Target, a carboxypeptidase regulatory-like domain-containing protein from Deinococcus: MKKISGLVALGLTLSLASCGGGPAPVPTESDPPVTQISGHVMGGSGSGTVTLPSSRGTLAQAPVDAQGNFVLTLPGAEKFAADLKTTEQVLSGIGCEGQLTSSVPAAKGYAVATLNAERTGLKDSVYAANLEIQYLPPKGKLTAYAWLYTDRATHLTGNLNCSKLVNNALQINLGVDVQTRSGWNVIEIYAEGLQSMNGNMRAVFGSSNNWRTATELRAQLPF

Starting design, an 84-residue minibinder: MSEEKYKRIIEKFAEVLKKDLGLEVSEEELDEFLEYFVEAVENGWSHEHLLKLLLAYFKVELSDEEFKEYLEKFSRIYDEEVKK

Predicted complex (target, then binder):
Amino acid sequence: MKKISGLVALGLTLSLASCGGGPAPVPTESDPPVTQISGHVMGGSGSGTVTLPSSRGTLAQAPVDAQGNFVLTLPGAEKFAADLKTTEQVLSGIGCEGQLTSSVPAAKGYAVATLNAERTGLKDSVYAANLEIQYLPPKGKLTAYAWLYTDRATHLTGNLNCSKLVNNALQINLGVDVQTRSGWNVIEIYAEGLQSMNGNMRAVFGSSNNWRTATELRAQLPF
Amino acid sequence: MSEEKYKRIIEKFAEVLKKDLGLEVSEEELDEFLEYFVEAVENGWSHEHLLKLLLAYFKVELSDEEFKEYLEKFSRIYDEEVKK
């Protein structure tokens, strides 16, 4: 019996990291499905809980261990079926606005980017996101993740403003070129710049991420 | 604010580093750095991060204690020039 399910996720992350000169590999229908969010809650201490909220109540919940690590099982579609949106509107749920085109117009989806974390000294929303400052030349680099369910495979293209994802602390403009699989997909958000940041969304293999509050993310800004 | 004020800020602080640490800055380096500095200022970077930008460009390494001391000097120079 294998006790190391996290090792499989790390193996997938290494595959993504190995593609330096060509396009990064994207998941195909033959790859394992996305079933979990795994991560590390940066703030607070001791054991706790993460929950995936919705307007209809909690969709999923997981314990956070004493070191801040968690594995949350993503909900089945029945838990959010009443909240499915057209693919043109699906990213509004995570704070992205703009024109988005779907290759399969009938496809529906549901997007999440936020968990509620509760630990000693922490009761707040957390995001899988990091800001890094580059000084030469001066710019910020934002890497963030979202989880997108689609009821069928579709190709999403367009341009979005996602400034609400970071509570309008930055203006974030993203090109979208995402091929989804049916079910859950991991979306990497990358942007760089100064106060106006430009970047993209792409489908990636999942990995474990550090999870931060909006306050922790704002503290990484250079202003 | 005019670009001349930002150039004066950099020049005055570079003189502090020249006196204290022997930093030598060419006019070409000053002009190139000024472009980065103005861009960061116009995008709202704090004095702390403006100083870190300057130190990175001129390859100056400071201890945490030295950084705090120079940040005070940098901020004073900046604020004095902005008032003009």

The site was largely nonpolar and made mostly of loops. It comprised the target's Ile133, on a strand, the following run of Tyr135, Leu136, Pro137 and Pro138, and separate stretches around Leu194 and Pro222. The binder met it with its second and third helices and the loop joining them. All structures and binding effects described here came from prediction, and none from laboratory measurement. Each variant was built on the template, the best design up to that point, and compared with it.

The first variant swapped the binder's glutamate 39 to serine, serine 46 to glycine and histidine 49 to methionine. Glu39, in the second helix, had rested on the target's Leu194, and Ser46, in the loop, had hydrogen-bonded to the backbone of Pro222. His49, in the third helix, had lain against Ile133 and Pro222 and hydrogen-bonded to Tyr135. Checked in silico, the set looked like a large downgrade. No reliable bound pose emerged, and the starting design stayed as template. Glycine and methionine give up the side-chain hydrogen bonds of the old residues, which may have mattered, though no single swap could be blamed.

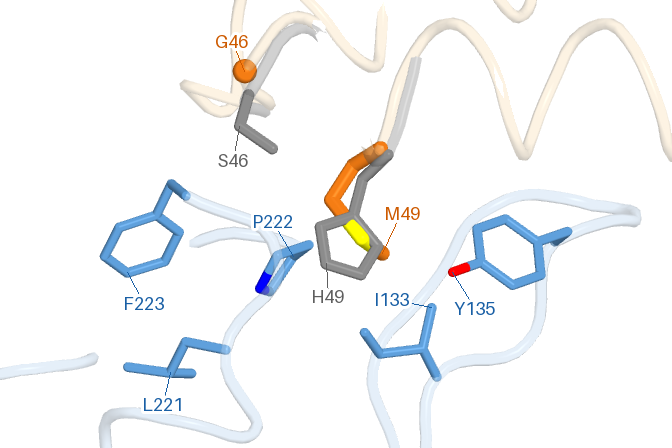
Histidine 49 to methionine and serine 46 to glycine, laid onto the template's pose near the target's Ile133, Tyr135 and Pro222, with old side chains gray, new ones orange and target residues blue. Throughout, dashed lines are the polar contacts of just the one model drawn; the text goes by what most predictions agree on, which may be fewer bonds.

Next came tyrosine 36 to phenylalanine, glutamate 39 to alanine and histidine 49 to threonine. The binder's Tyr36 had covered the target's Pro137 and Pro138 from the second helix, with Glu39 on Leu194 and His49 at Tyr135. All told, this variant was predicted to bind much more weakly, and it could not be placed with confidence. Phenylalanine keeps a ring for the prolines, so the shortened side chains at 39 and 49 seemed the likelier cause.

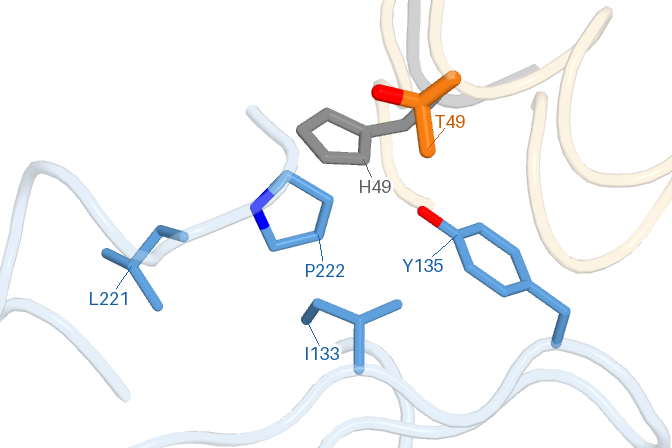
Histidine 49 to threonine, beside the target's Ile133, Tyr135, Leu221 and Pro222.

The third variant took glutamate 39 to histidine, serine 46 to arginine and histidine 49 to tryptophan, at the binder's contacts with the target's Leu194, Pro222 and Tyr135. With the template as the baseline, these swaps lowered predicted affinity. The pose was again uncertain. Arginine and tryptophan are considerably bigger than the residues they replaced and may have crowded the area around Pro222.

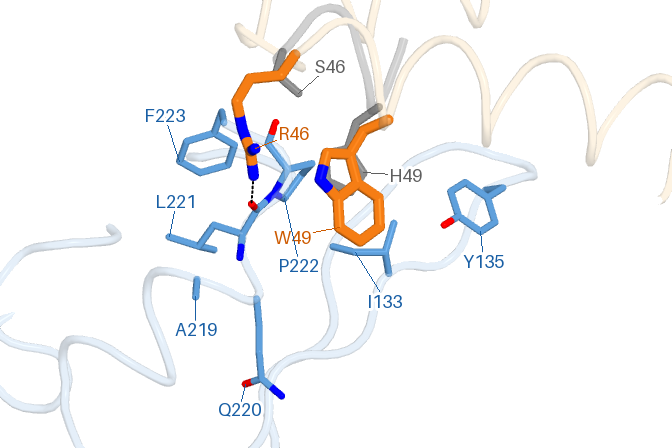
Histidine 49 to tryptophan and serine 46 to arginine, with the target's Ile133, Tyr135, Pro222 and Phe223.

Tryptophan 45 to threonine, histidine 49 to glutamine and leucine 53 to methionine were tried together. From the binder's loop, Trp45 had spanned the target's Ile133, Tyr135, Pro138, Leu194 and Pro222. His49 had bonded to Tyr135, and Leu53, a helical turn further on, had touched Tyr135 and Pro138. For this variant, binding was expected to be far weaker than the template's, and no dependable complex formed in the model. Threonine cannot cover the surface of an indole ring, a plausible reason, although the other swaps could have contributed.

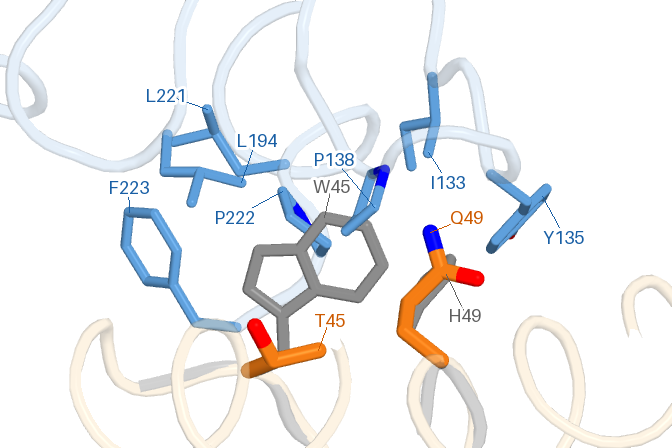
Tryptophan 45 to threonine and histidine 49 to glutamine, laid onto the template's pose among the target's Ile133, Tyr135, Pro138, Leu194 and Pro222.

The fifth variant changed histidine 49 to isoleucine, lysine 52 to tyrosine and leucine 53 to phenylalanine. These third-helix residues had all leaned on the target's Tyr135. In terms of modelled binding, the swaps made the binder far inferior to the template, leaving its position unresolved. Extra hydrophobic bulk apparently was no substitute for the original fit around that tyrosine.

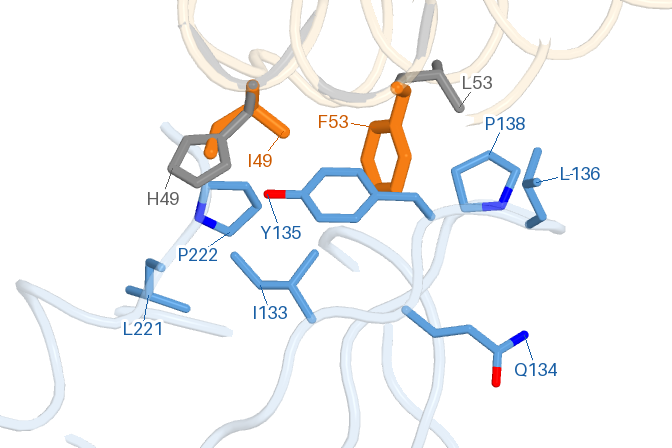
Leucine 53 to phenylalanine and histidine 49 to isoleucine, laid onto the template's pose by the target's Tyr135, Pro138 and Pro222.

Histidine 49 to methionine was then made alone, replacing the ring that sat against the target's Ile133 and Pro222 and bonded to Tyr135. Under this swap, computed affinity moved sharply downward. No trustworthy pose remained. Methionine offers nonpolar surface but neither a flat ring nor a good hydrogen-bonding group, so the site probably depended on one or both. This swap alone could have accounted for the first variant's result.

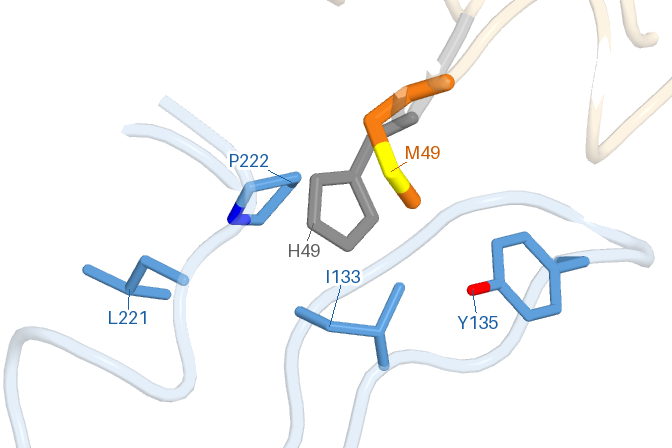
Histidine 49 to methionine, next to the target's Ile133, Tyr135, Leu221 and Pro222.

Another variant combined asparagine 43 to leucine, glycine 44 to tryptophan and lysine 52 to methionine. Asn43, at the end of the binder's second helix, had touched the target's Leu194 and hydrogen-bonded to Gln195 through both backbone and side chain. Gly44, in the loop, had only grazed Pro222 and Phe223, and Lys52 had lain along Tyr135. Checked in silico, this looked like a severe downgrade, with no settled binding mode. Glycine just after a helix often adopts a backbone shape that other residues strain to match, so tryptophan may have distorted the loop, though it was not tested separately.

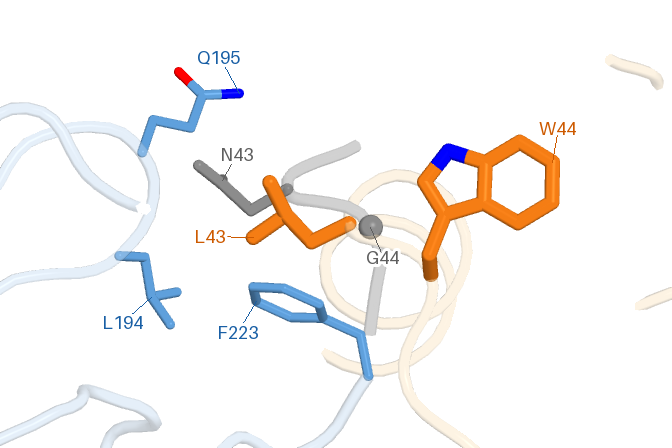
Asparagine 43 to leucine and glycine 44 to tryptophan, near the target's Leu194, Gln195 and Phe223.

Asparagine 43 to glutamate altered only the binder residue that met the target's Leu194 and Gln195. All told, the variant was predicted to bind about as well as the template, and it was not kept. Glu43 retained the packing on Leu194 and the backbone hydrogen bond to Gln195. The side-chain bond disappeared, as did the contact between the binder's Glu39 and Leu194, suggesting that neither was essential.

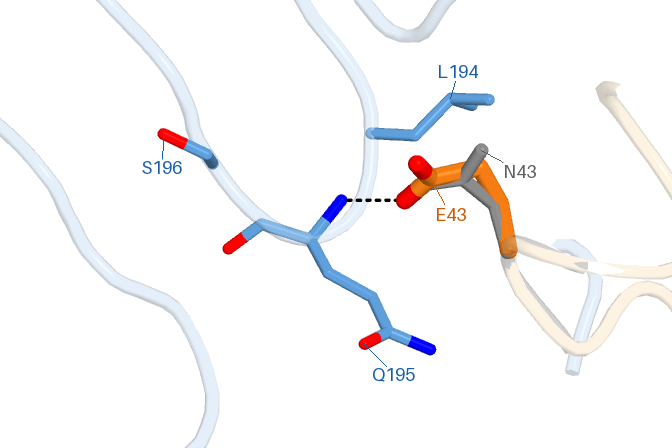
Asparagine 43 to glutamate, with the old binder laid onto the new pose beside the target's Leu194, Gln195 and Ser196.

The ninth variant made three swaps in the third helix: leucine 53 to methionine, alanine 56 to aspartate and tyrosine 57 to phenylalanine. Leu53 had contacted the target's Tyr135 and Pro138, while Ala56 and Tyr57 had met Leu136. Against the template as baseline, the combination raised predicted affinity, and it became the new template. Met53 and Phe57 kept their predecessors' partners, whereas Asp56 only brushed Tyr135 and Leu136. In the binder's second helix, Phe33 now reached Leu136 and Glu39 reached Pro138. Better nonpolar enclosure of Leu136 was a possible explanation, but the credit could not be divided among the swaps.

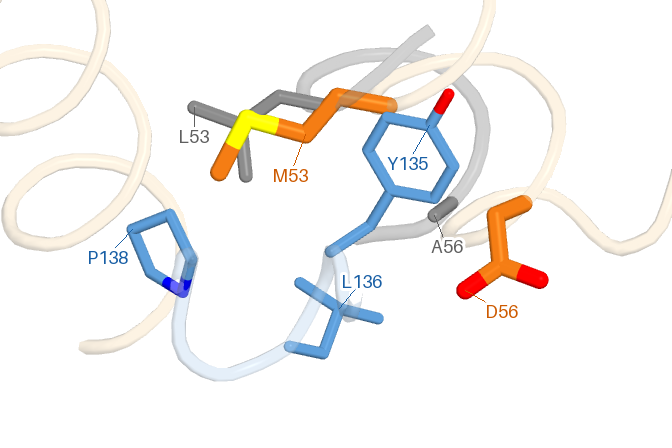
Leucine 53 to methionine and alanine 56 to aspartate, facing the target's Tyr135, Leu136 and Pro138.

On that template, tryptophan 45 to isoleucine was joined by histidine 49 to phenylalanine and methionine 53 to glutamate. Trp45 still bridged the site, His49 bonded to the target's Tyr135 and touched Pro222, and Met53 lay on Tyr135 and Pro138. For this variant, expected binding was much weaker than the template's. The model found no convincing placement. The swaps shrank the broadest side chain, removed a hydrogen-bonding group and put a charge against nonpolar surface, any of which could have been costly.

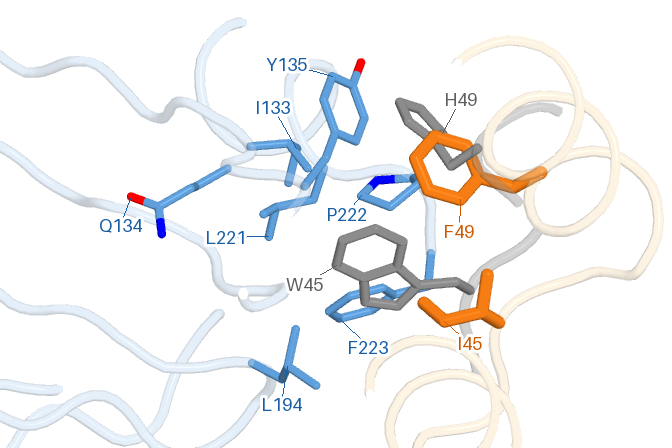
Tryptophan 45 to isoleucine and histidine 49 to phenylalanine, among the target's Ile133, Tyr135, Leu194 and Pro222.

Alanine 40 to glutamate, histidine 49 to glycine and methionine 53 to leucine followed. Ala40, in the second helix, had just reached the target's Pro138, His49 had held Tyr135 and Pro222, and Met53 had covered Tyr135 and Pro138. As modelled, these swaps left the binder far inferior to the template at binding the target, with no reliable pose. Leucine had fitted in the starting design, so suspicion fell on the missing histidine ring and the larger, charged residue near Pro138.

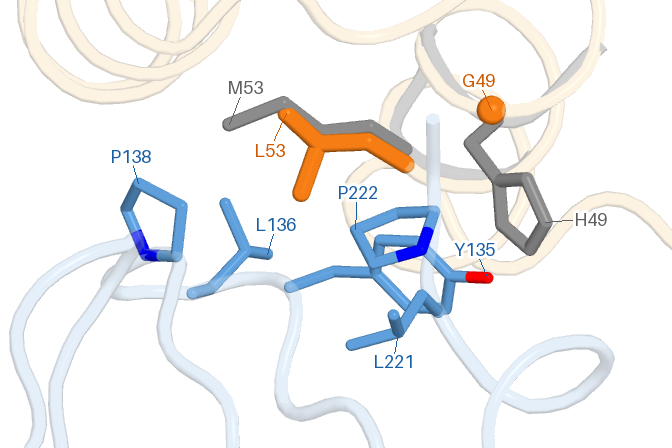
Methionine 53 to leucine and histidine 49 to glycine, laid onto the template's pose near the target's Tyr135, Pro138 and Pro222.

Aspartate 31 to glutamate changed a second-helix residue that had no steady contact with the target. Under this swap, predicted affinity hardly moved, and the template was retained. Glu31 likewise stayed off the interface, as suited a swap that preserved charge and added little length. The binder's Ala40 settled against the target's Pro138, without evident benefit.

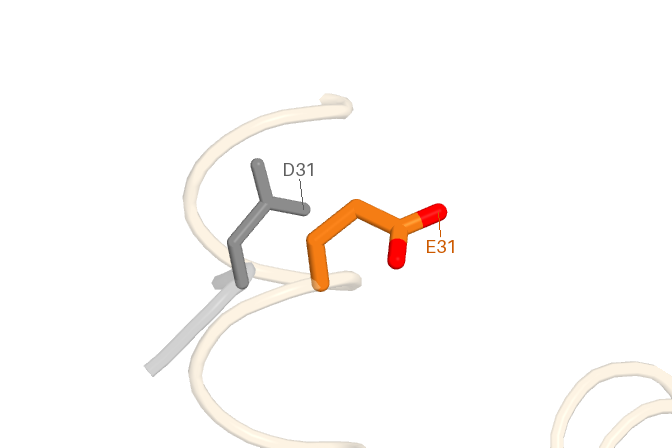
Aspartate 31 to glutamate, with no target residue close enough to be drawn.

The thirteenth variant carried histidine 49 to asparagine, lysine 52 to glutamate and methionine 53 to proline, all at binder positions bordering the target's Tyr135. Checked in silico, it looked like a major downgrade. Its bound arrangement could not be established. Proline lacks the backbone NH that a helix needs and may have disrupted this one, while the charge reversal and the lost ring offered further explanations.

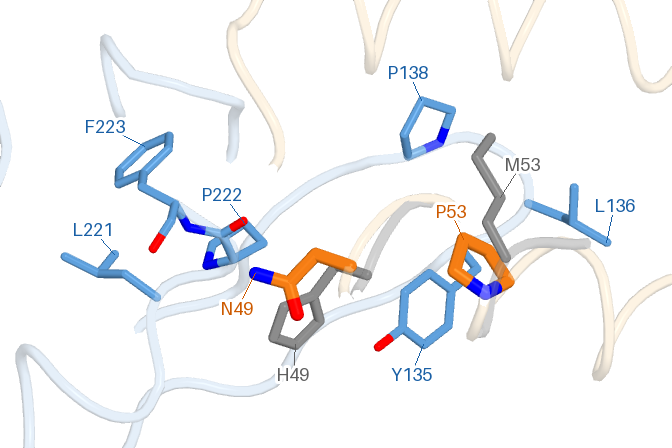
Histidine 49 to asparagine and methionine 53 to proline, laid onto the template's pose by the target's Tyr135, Pro138 and Pro222.

Phenylalanine 57 to tyrosine restored the starting residue at a binder position resting on the target's Leu136. All told, the variant was computed to bind more weakly, so phenylalanine stayed. Tyr57 still touched Leu136, but the binder's Phe33 no longer did, and new contacts from Ala40 to Pro138 and Trp45 to Phe223 did not compensate. The hydroxyl may have interfered with packing around Leu136, which suggested that phenylalanine had contributed to the ninth variant's gain.

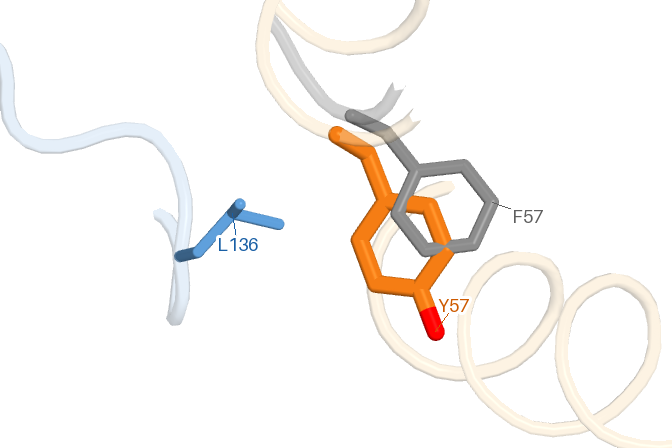
Phenylalanine 57 to tyrosine, against the target's Leu136.

Aspartate 56 to valine replaced a third-helix side chain that had only skimmed the target's Tyr135 and Leu136. Taking the template as the baseline, the swap raised modelled affinity, and this variant became the template. Val56 packed on both residues, although the binder's Glu39 slipped off Pro138. A compact hydrocarbon probably suited this patch better than a carboxylate, which is costly to strip of water.

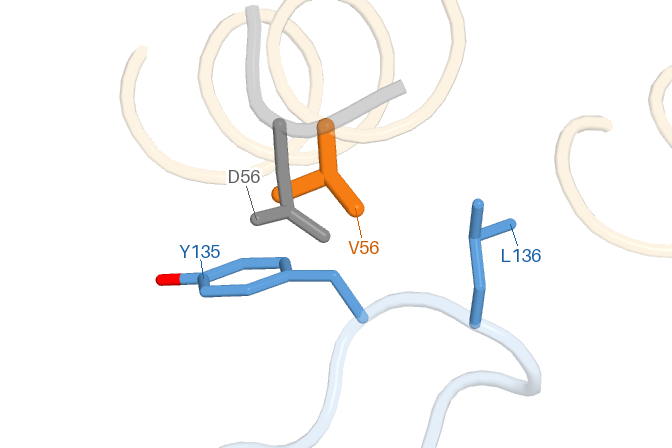
Aspartate 56 to valine, beside the target's Tyr135 and Leu136.

Glutamate 39 to aspartate shortened the binder side chain lying on the target's Leu194. For this variant, binding was expected to be on par with the template's, and the swap was not adopted. Asp39 scarcely reached Leu194, and the binder's Asn43 lost its backbone hydrogen bond to Gln195. This edge of the interface appeared to tolerate some loosening.

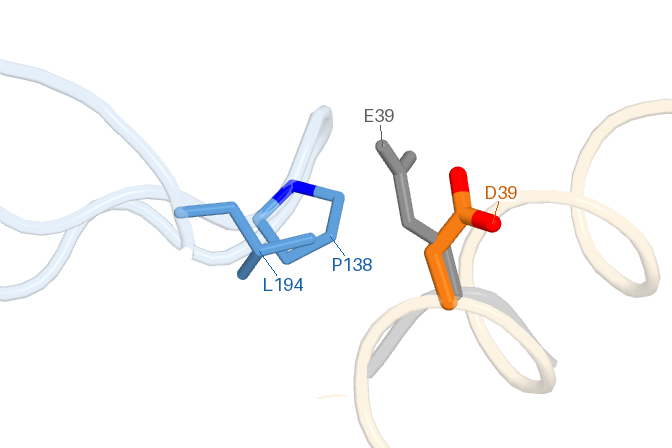
Glutamate 39 to aspartate, near the target's Pro138 and Leu194.

The best design overall differed from the start by leucine 53 to methionine, alanine 56 to valine and tyrosine 57 to phenylalanine. It was predicted to bind far better than the starting design, with a confidently modelled interface.

Final design: MSEEKYKRIIEKFAEVLKKDLGLEVSEEELDEFLEYFVEAVENGWSHEHLLKMLLVFFKVELSDEEFKEYLEKFSRIYDEEVKK

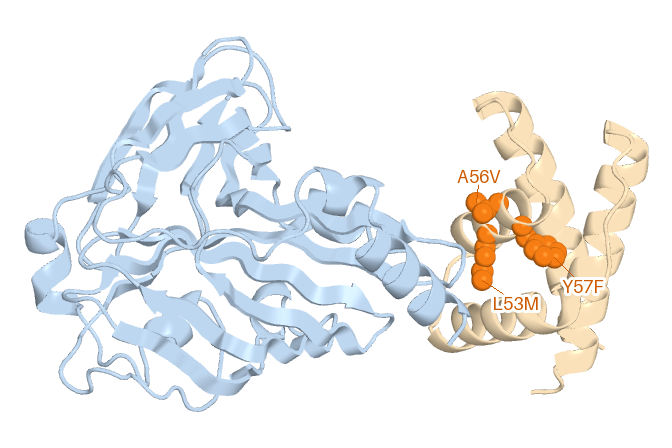
The whole final complex, with the target pale blue, the binder pale orange and the side chains that differ from the start as orange spheres.

The predictions favored a binder that wrapped the target's Tyr135 to Pro138 stretch in fitted, mostly nonpolar side chains. At the center, the binder's Trp45 spread its ring from Ile133, Tyr135 and Pro138 across to Leu194, Pro222 and Phe223. Ser46 bonded to the backbone of Pro222, and His49 supplied a compact polar ring that bonded to Tyr135. Every variant lacking His49 was predicted to bind worse, though only methionine was tested alone. The case for Trp45 and Ser46 rested on their contacts and on combined swaps.

Around that center, the favored design had aromatic Tyr36 on the target's prolines, small Ala40 at Pro138, and the long chains of Lys52 and Met53 along Tyr135. The predicted gains came near Leu136, which Phe33 and Val56 covered. Valine was preferred to aspartate at 56, and phenylalanine to tyrosine at 57, perhaps indirectly, since Phe57 was not among the final model's contacts. Positions 31, 39 and 43 accepted similar polar residues with little effect. The predictions argued against replacing His49 and against charge or a hydroxyl beside Leu136, and more tentatively against shrinking Trp45, adding bulk to the loop or putting proline in the third helix.